# Mutations in a minibinder against an AraC effector-binding domain-containing protein

The target was an AraC effector-binding domain-containing protein from Actinomycetes.

Target sequence: MSYEVTEVDLPERPAAVVRGHVAHDGIPAFLGGAFSAVIAAVGPRGLGPAGPAFARYRVADDGGWDIEAGFSLLAPLVGGDGEVEATTLPAGLAARTLHVGDYGMLGEAYAAVTAWLSEHDLAAAGEPWECYLDGPEVETPRTEVFFPCRPR

Starting binder sequence: SRRRIIKAYAQYYAAQYNWERAEVRKVKRELKKDPNDPELIREKRDGEAEMKYLAKEYKKYKKMLQ

Computed backbone of the complex, before any changes:
């Protein structure tokens, strides 16, 4: 079906992530380890999490994925904590859509936003990320997809 | 706070569950093409067991928020 894509103006947000490289089949295992590690690092420090679990993707040279996975924070993580690293989710213009459905079909959302950017004279301005909004009780879970963008 | 941590664990198990569910659905589609592949049968069984575990953990943390 079609995706409704909107422009949003985002604040910069502190975040904590674990970074890794995975094949497509490796995403669930990597995300589990990453989310658990981030919670363990930031929870006792009183830093959050401040929002939903997210994953940020870049296509790697070998055709797999470089992933940052974690949570936004109430305040910056200073100095990291083992594999957990401080980062930010970028401020500025982004294209946003909502994927309602199986996680195996998320690629359709990324394709739809990419086409929408081209149709609206916008260029990608960084790696996209997705936020997971629903639990097992929802048959077709919601996932927000964000694409940083800029005018051409 | 303790409530933010509990929410985060619920979100973790939710995301894990939904990714596992997508993988199990993929395995089920592959099984339709090759119903007697013992590796696909095992993958389906193991994935469904993992989904059950993840759903149980999610429910535990969600209940703590009520």
């Amino acid at each position: 079906m079609s995706y409704e894509v909107t422009e949003v103006d985002l604040p910069e947000r502190p975040a904590a992530v674990v970074r890794g490289h995975v094949a497509h089949d490796g995403i669930p295992a990597f995300l589990g380890g990453a989310f658990s590690a981030v919670i363990a690092a930031v929870g006792p420090r009183g830093l959050g999490p401040a929002g939903p679990a997210f994953a940020r993707y870049r296509v790697a040279d070998d055709g797999g994925w470089d992933i940052e996975a974690g949570f936004s924070l109430l305040a910056p993580l200073v100095g990291g904590d083992g594999e957990v690293e401080a980062t930010t989710l970028p401020a500025g213009l982004a294209a946003r859509t909502l994927h309602v459905g199986d996680y195996g079909m998320l690629g359709e959302a990324y394709a739809a936003v990419t086409a929408w950017l081209s149709e609206h004279d916008l260029a990608a301005a960084g790696e996209p990320w997705e936020c997971y909004l629903d639990g097992p009780e929802v048959e077709t879970p919601r996932t927000e997809v964000f694409f940083p963008c800029r005018p051409r | 706070s303790r409530r933010r941590i509990i929410k985060a664990y619920a979100q973790y198990y939710a995301a894990q569950y939904n990714w596992e569910r997508a993988e199990v659905r993929k395995v089920k589609r592959e099984l339709k093409k090759d119903p007697n592949d013992p590796e696909l049968i095992r993958e389906k069984r193991d994935g469904e067991a993992e989904m059950k575990y993840l759903a149980k953990e999610y429910k535990k943390y969600k209940k703590m928020l009520q």

All structures and binding outcomes described here were predicted by computation, and none came from an experiment.

## Trial 1: W19F

W19F shrank a tryptophan in the binder's first helix that lay against target residues I27, P28, L31, Y103 and L106. The variant ranked far below the baseline, initially the starting design, in predicted binding. Phenylalanine reached the target's Y132 but lost I27 and L106, suggesting that a single ring could not span this hydrophobic pocket.

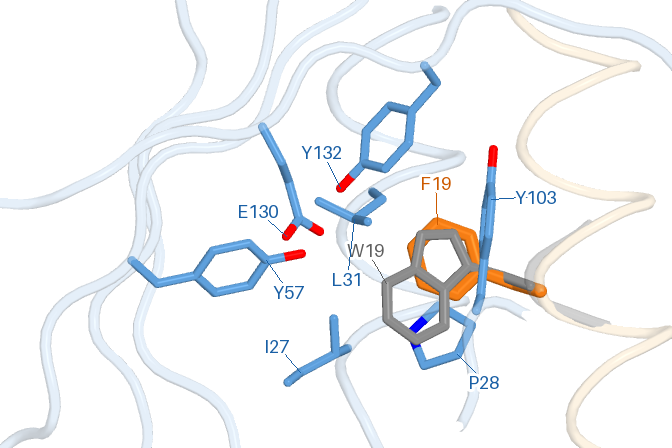
W19F, with the old side chain in gray, the new one in orange, and target residues including I27, L31, Y103 and Y132 in blue. The close-ups each come from a single predicted structure, whose polar contacts are dashed; the text counts only contacts that most of the models share.

## Trial 2: Y58E

Y58E replaced a second-helix tyrosine that rested on the target's G135, P136 and E137 and hydrogen-bonded to E137. The computed outcome was a large loss against the baseline. No reliable binding arrangement emerged, but glutamate would have removed the ring covering the proline and brought negative charge to an acidic loop.

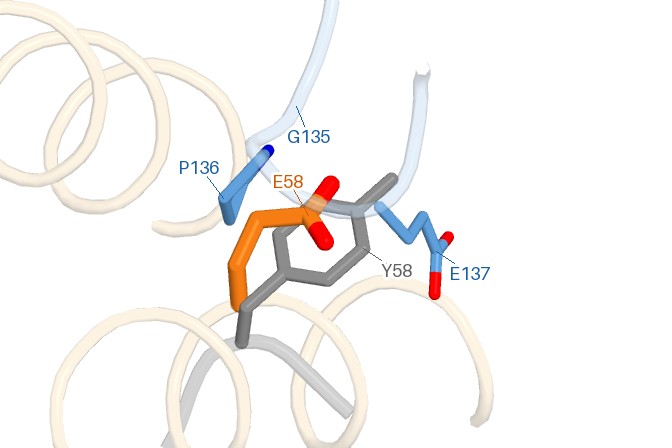
Y58E beside target residues G135, P136 and E137.

## Trial 3: R25W

R25W exchanged a first-helix arginine that formed salt bridges with the target's D102 and E139. Predicted engagement was enhanced, and the variant became the baseline. Tryptophan lay against D102 without either bridge, while binder W19 gained contact with target Y132 and binder R21 ceased packing against target E139. Broad surface contact may have been worth more here than charge pairs competing with water.

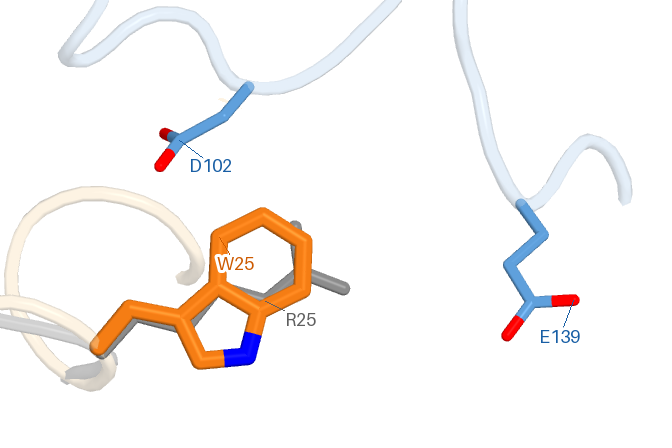
R25W with target residues D102 and E139.

## Trial 4: E23N

E23N removed a negative charge on the first helix that sat close to the target's D25. Modelled affinity rose, and the mutation joined R25W in the baseline. Asparagine only grazed target D25 and P28, so relief of repulsion was the likely benefit. The gain came although binder Q16 lost contacts with target P28 and G32, and binder R21 its hydrogen bond to target V138.

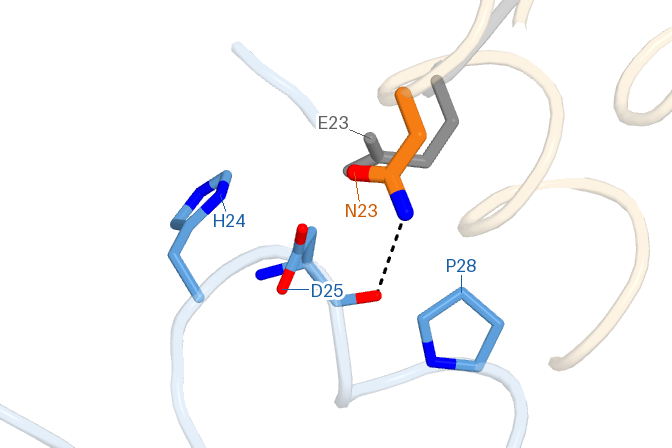
E23N near target residues H24, D25 and P28.

## Trial 5: A14H

A14H enlarged a first-helix alanine that lightly brushed the target's D134, G135 and P136. The mutation was predicted to make the binder far less adherent than the baseline. The complex could not be modelled with confidence, possibly because the ring had no room beside this loop.

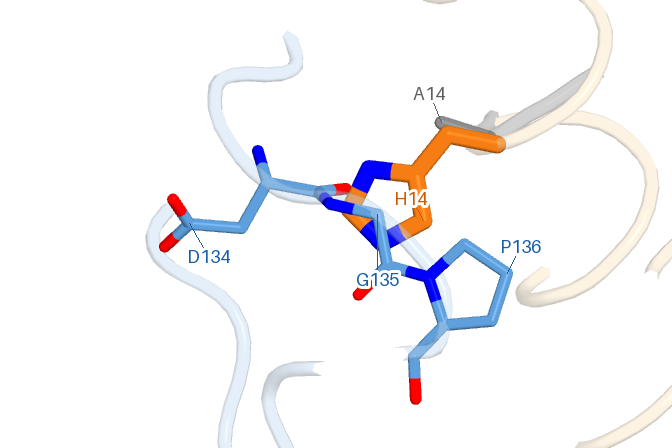
A14H laid onto the earlier design's pose, with target residues D134, G135 and P136.

## Trial 6: W19Q

W19Q replaced the tryptophan that occupied the target's pocket between I27 and L106 and now also hydrogen-bonded to its Y132. The variant ranked far below the baseline as a predicted binder. It had no dependable pose, and a flexible, polar amide was presumably a poor substitute for the broad indole surface.

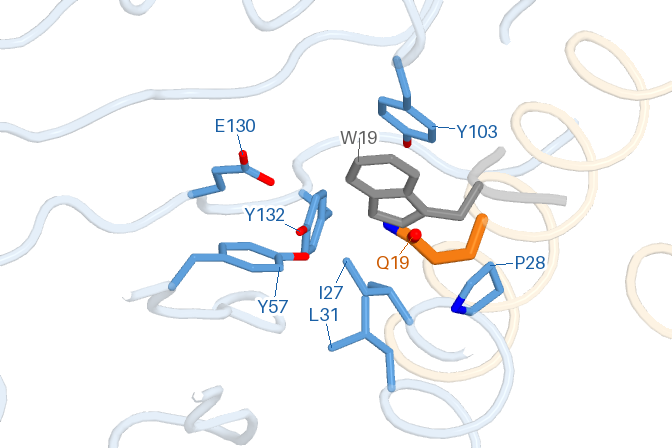
W19Q among target residues including I27, L31, Y103 and Y132.

## Trial 7: A22P

A22P altered a first-helix alanine resting against the target's Y103. Relative to the baseline, the modelled result was a large loss. Proline additionally touched target D102 and G104, and binder Q11, A15 and Q16 gained interactions, so the contacts did not explain the result. Proline, which lacks a backbone amide hydrogen, may have strained the helix.

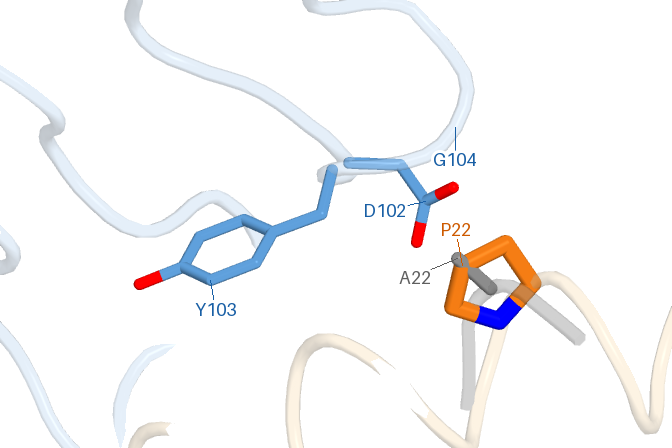
A22P beside target residues D102, Y103 and G104.

## Trial 8: R4K

R4K changed an arginine early in the first helix that contacted target G48 and L74 and hydrogen-bonded to the P49 backbone. Computed engagement was severely impaired compared with the baseline. Lysine retained only L74, although binder Q16 regained target G32. The position appeared to need arginine's reach and hydrogen-bonding geometry more than charge alone.

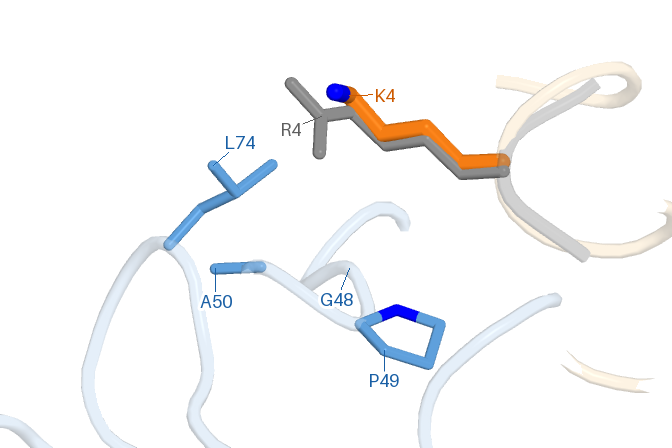
R4K with target residues G48, P49, A50 and L74.

## Trial 9: I5E

I5E put an acid in place of a first-helix isoleucine lying against the target's G43. Predicted affinity fell far below the baseline. Glutamate still touched G43, binder Q16 regained target G32, and binder R21 switched its hydrogen bond from target E139 to V138. These contacts offered no clear explanation, though partly burying a charge may have been costly.

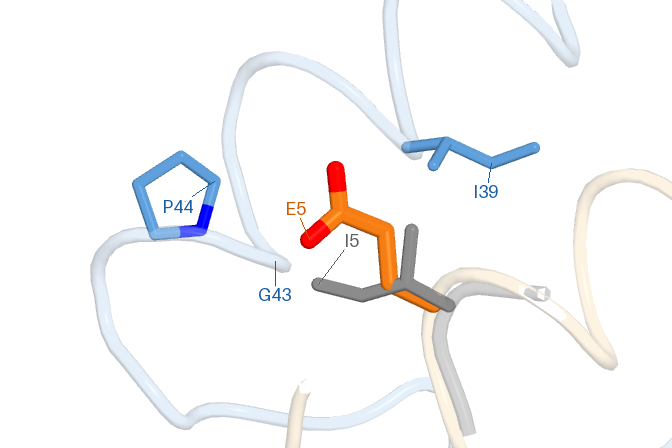
I5E near target residues I39, G43 and P44.

## Trial 10: W19L

W19L substituted an aliphatic side chain for the indole that filled the target's hydrophobic pocket and bonded to its Y132. The modelled binder held the target far less tightly than the baseline did. Leucine touched target L31 and F35, and the pose shifted, gaining some contacts but breaking those of binder R4, I5 and A8 with target P49, G43 and F71, respectively. Hydrophobicity alone seemed insufficient to seat the helix.

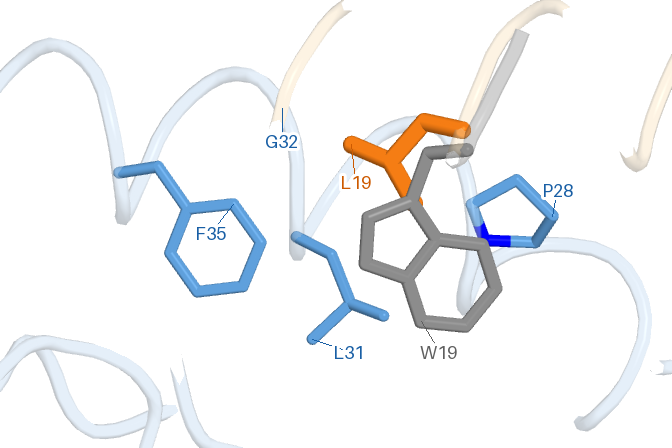
W19L, with the old binder laid onto the new pose, near target residues P28, L31, G32 and F35.

## Trial 11: A14R

A14R placed a long, positive side chain where alanine skimmed the target's D134, G135 and P136. In predicted binding, the variant ranked far below the baseline. No trustworthy pose was obtained. As with histidine, crowding was the probable cause, outweighing any attraction to the acidic loop.

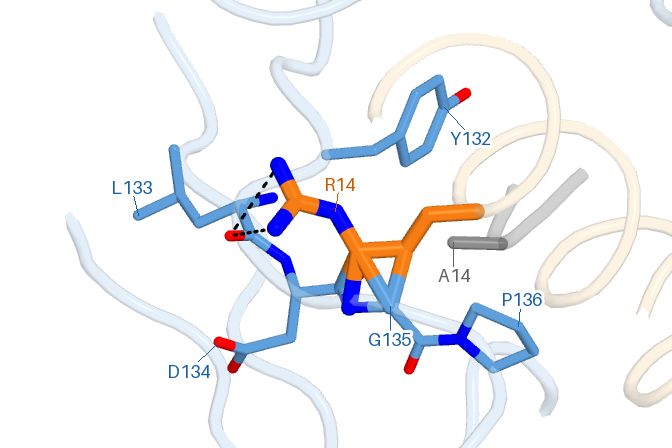
A14R alongside target residues Y132 to P136.

## Trial 12: N18E

N18E replaced a first-helix asparagine that contacted target Y103 and P141 and hydrogen-bonded to the D134 backbone. The computed outcome was a heavy loss against the baseline. The binder's placement became uncertain. Glutamate's side chain could not donate a hydrogen bond and was probably repelled by nearby acidic target residues.

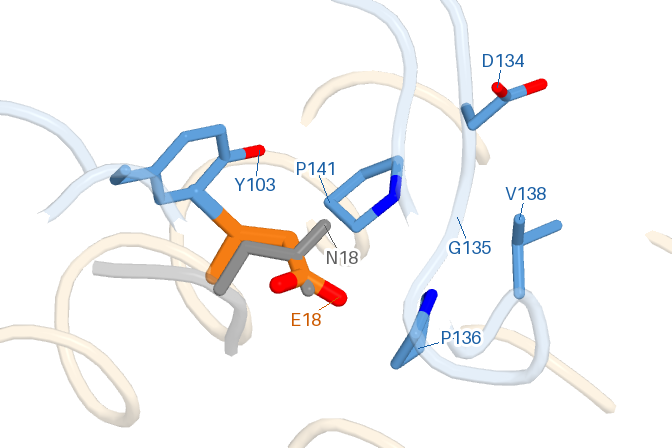
N18E with target residues including Y103, D134 and P141.

## Trial 13: E20P

E20P changed a first-helix glutamate that made only glancing contact with the target's P28. Engagement was predicted to be greatly impaired relative to the baseline. No convincing complex emerged. With so little contact to lose, the likelier cause was distortion of the helix next to binder W19.

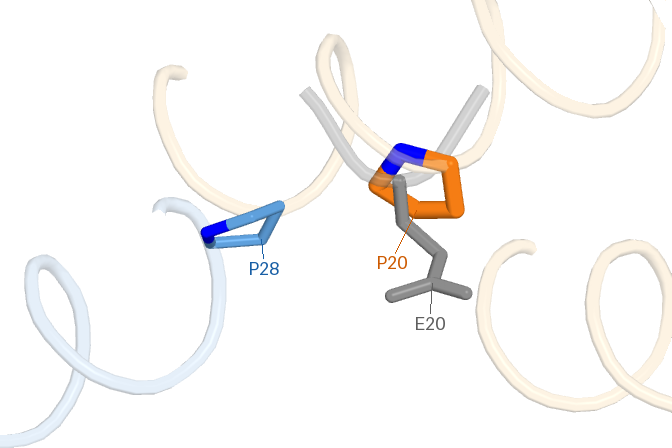
E20P beside target residue P28.

## Trial 14: Y58M

Y58M exchanged the tyrosine covering target G135 to E137 for an uncharged, flexible side chain. Expected affinity dropped far below the baseline. The binding arrangement was unresolved, as with glutamate, suggesting that both variants suffered from losing the ring and its hydrogen-bonding hydroxyl.

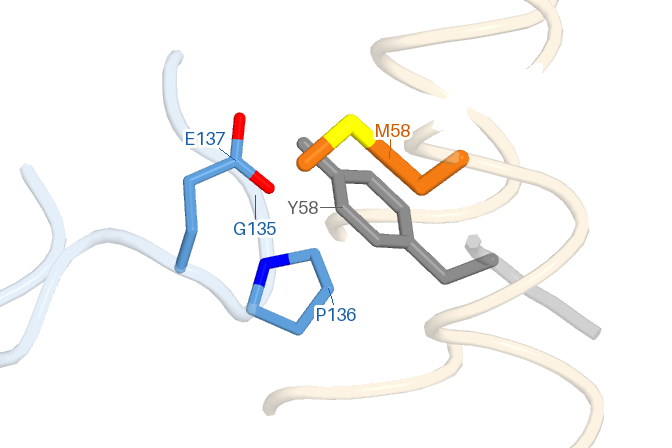
Y58M with target residues G135, P136 and E137.

## Trial 15: Y12S

Y12S trimmed a first-helix tyrosine that lay across the target's G32, F35, S36 and I39. The mutation tightened predicted binding and was carried into the baseline. Serine kept only F35, but binder Y9 reached target S36, binder Q11 hydrogen-bonded to the target's A53 backbone, and binder Q16 regained target G32. Removing bulk may have let these neighbours settle closer.

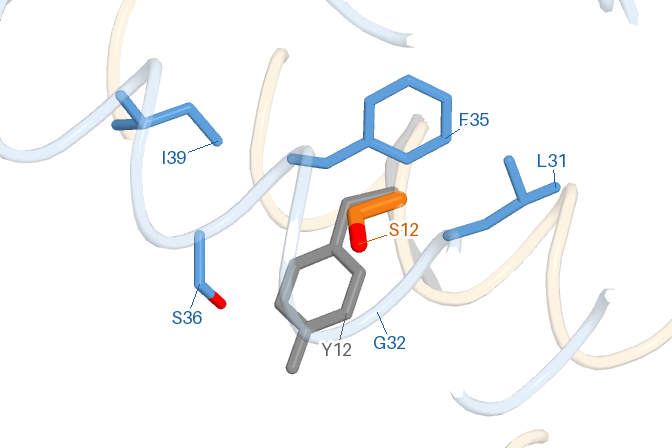
Y12S facing target residues L31, G32, F35, S36 and I39.

## Trial 16: N18Y

N18Y introduced a ring where asparagine touched target Y103 and P141 and bonded to the D134 backbone. The variant ranked alongside the baseline in predicted binding and was not retained. Tyrosine kept Y103 and P141 and bonded instead to the target backbone at G135 and V138, while binder K62 formed a salt bridge with target E137. The new interactions apparently just compensated for the lost one.

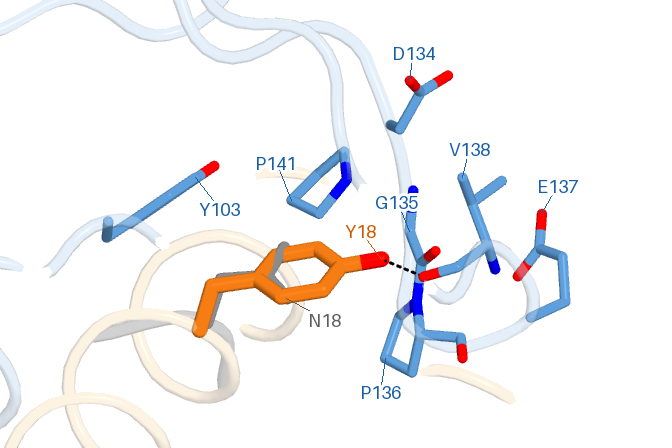
N18Y among target residues including Y103, G135, V138 and P141.

## Trial 17: A14G

A14G removed the methyl group at the edge of the target's D134, G135 and P136. The computed outcome was neither a gain nor a loss, and the baseline stood. Glycine made the same faint contacts, consistent with a position that chiefly needed to be small.

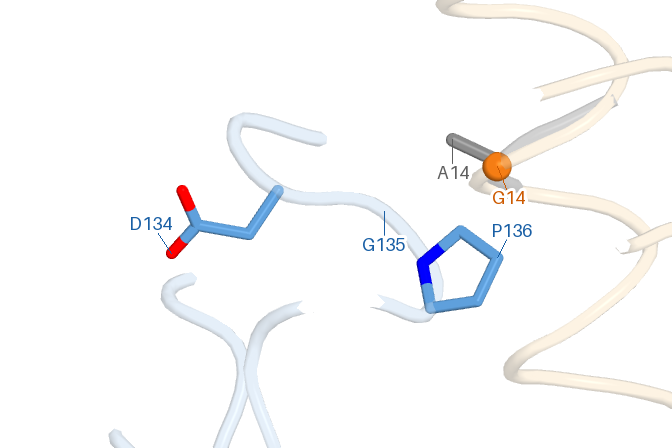
A14G beside target residues D134, G135 and P136.

## Trial 18: Y9I

Y9I replaced a first-helix tyrosine in contact with the target's S36 and I39. Modelled engagement was preserved at about the baseline level, and the mutation was not adopted. Isoleucine kept only I39, and binder K62 again paired with target E137. Hydrophobic contact with I39 may have been this position's main contribution.

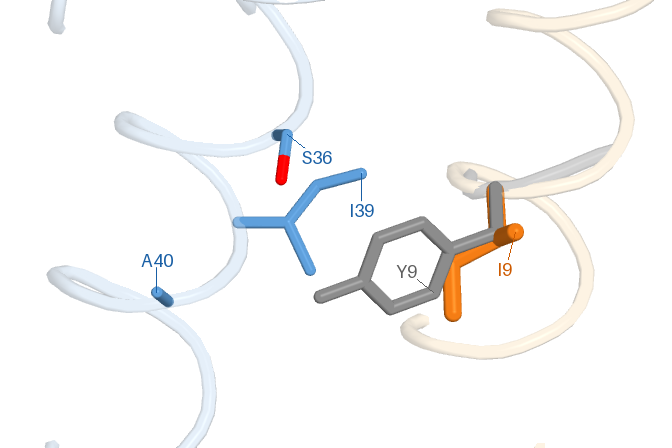
Y9I with target residues S36, I39 and A40.

## The resulting design

The best design combined Y12S, E23N and R25W, and ranked far above the starting design in predicted binding, with a confidently modelled interface.

Final binder sequence: SRRRIIKAYAQSYAAQYNWERANVWKVKRELKKDPNDPELIREKRDGEAEMKYLAKEYKKYKKMLQ

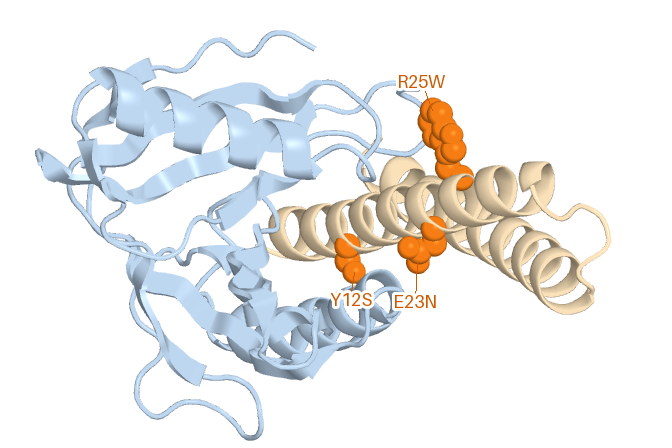
The final complex, with the target in pale blue, the binder in pale orange, and the side chains changed by Y12S, E23N and R25W as orange spheres.

## What the predictions favoured

The predictions favoured a long helix anchored by binder W19 among the target's I27, P28, Y103, L106 and Y132, where phenylalanine, leucine and glutamine all fell far short. On the second helix, they favoured binder Y58 over the target's G135 to E137 loop. Near the binder's N-terminus, they preferred arginine to lysine at position 4 and hydrophobic isoleucine to glutamate at position 5.

Around these anchors, small side chains suited the binder, with serine at position 12 and alanine or glycine at 14. Position 18 accepted the neutral hydrogen-bond donors asparagine and tyrosine, position 9 accepted tyrosine or isoleucine, and position 25 did better with tryptophan than with a salt-bridging arginine.

The features to avoid were negative charge at binder positions 18, 23 and 58, which faced acidic parts of the target, bulk at position 14, and proline within the helix at 20 or 22.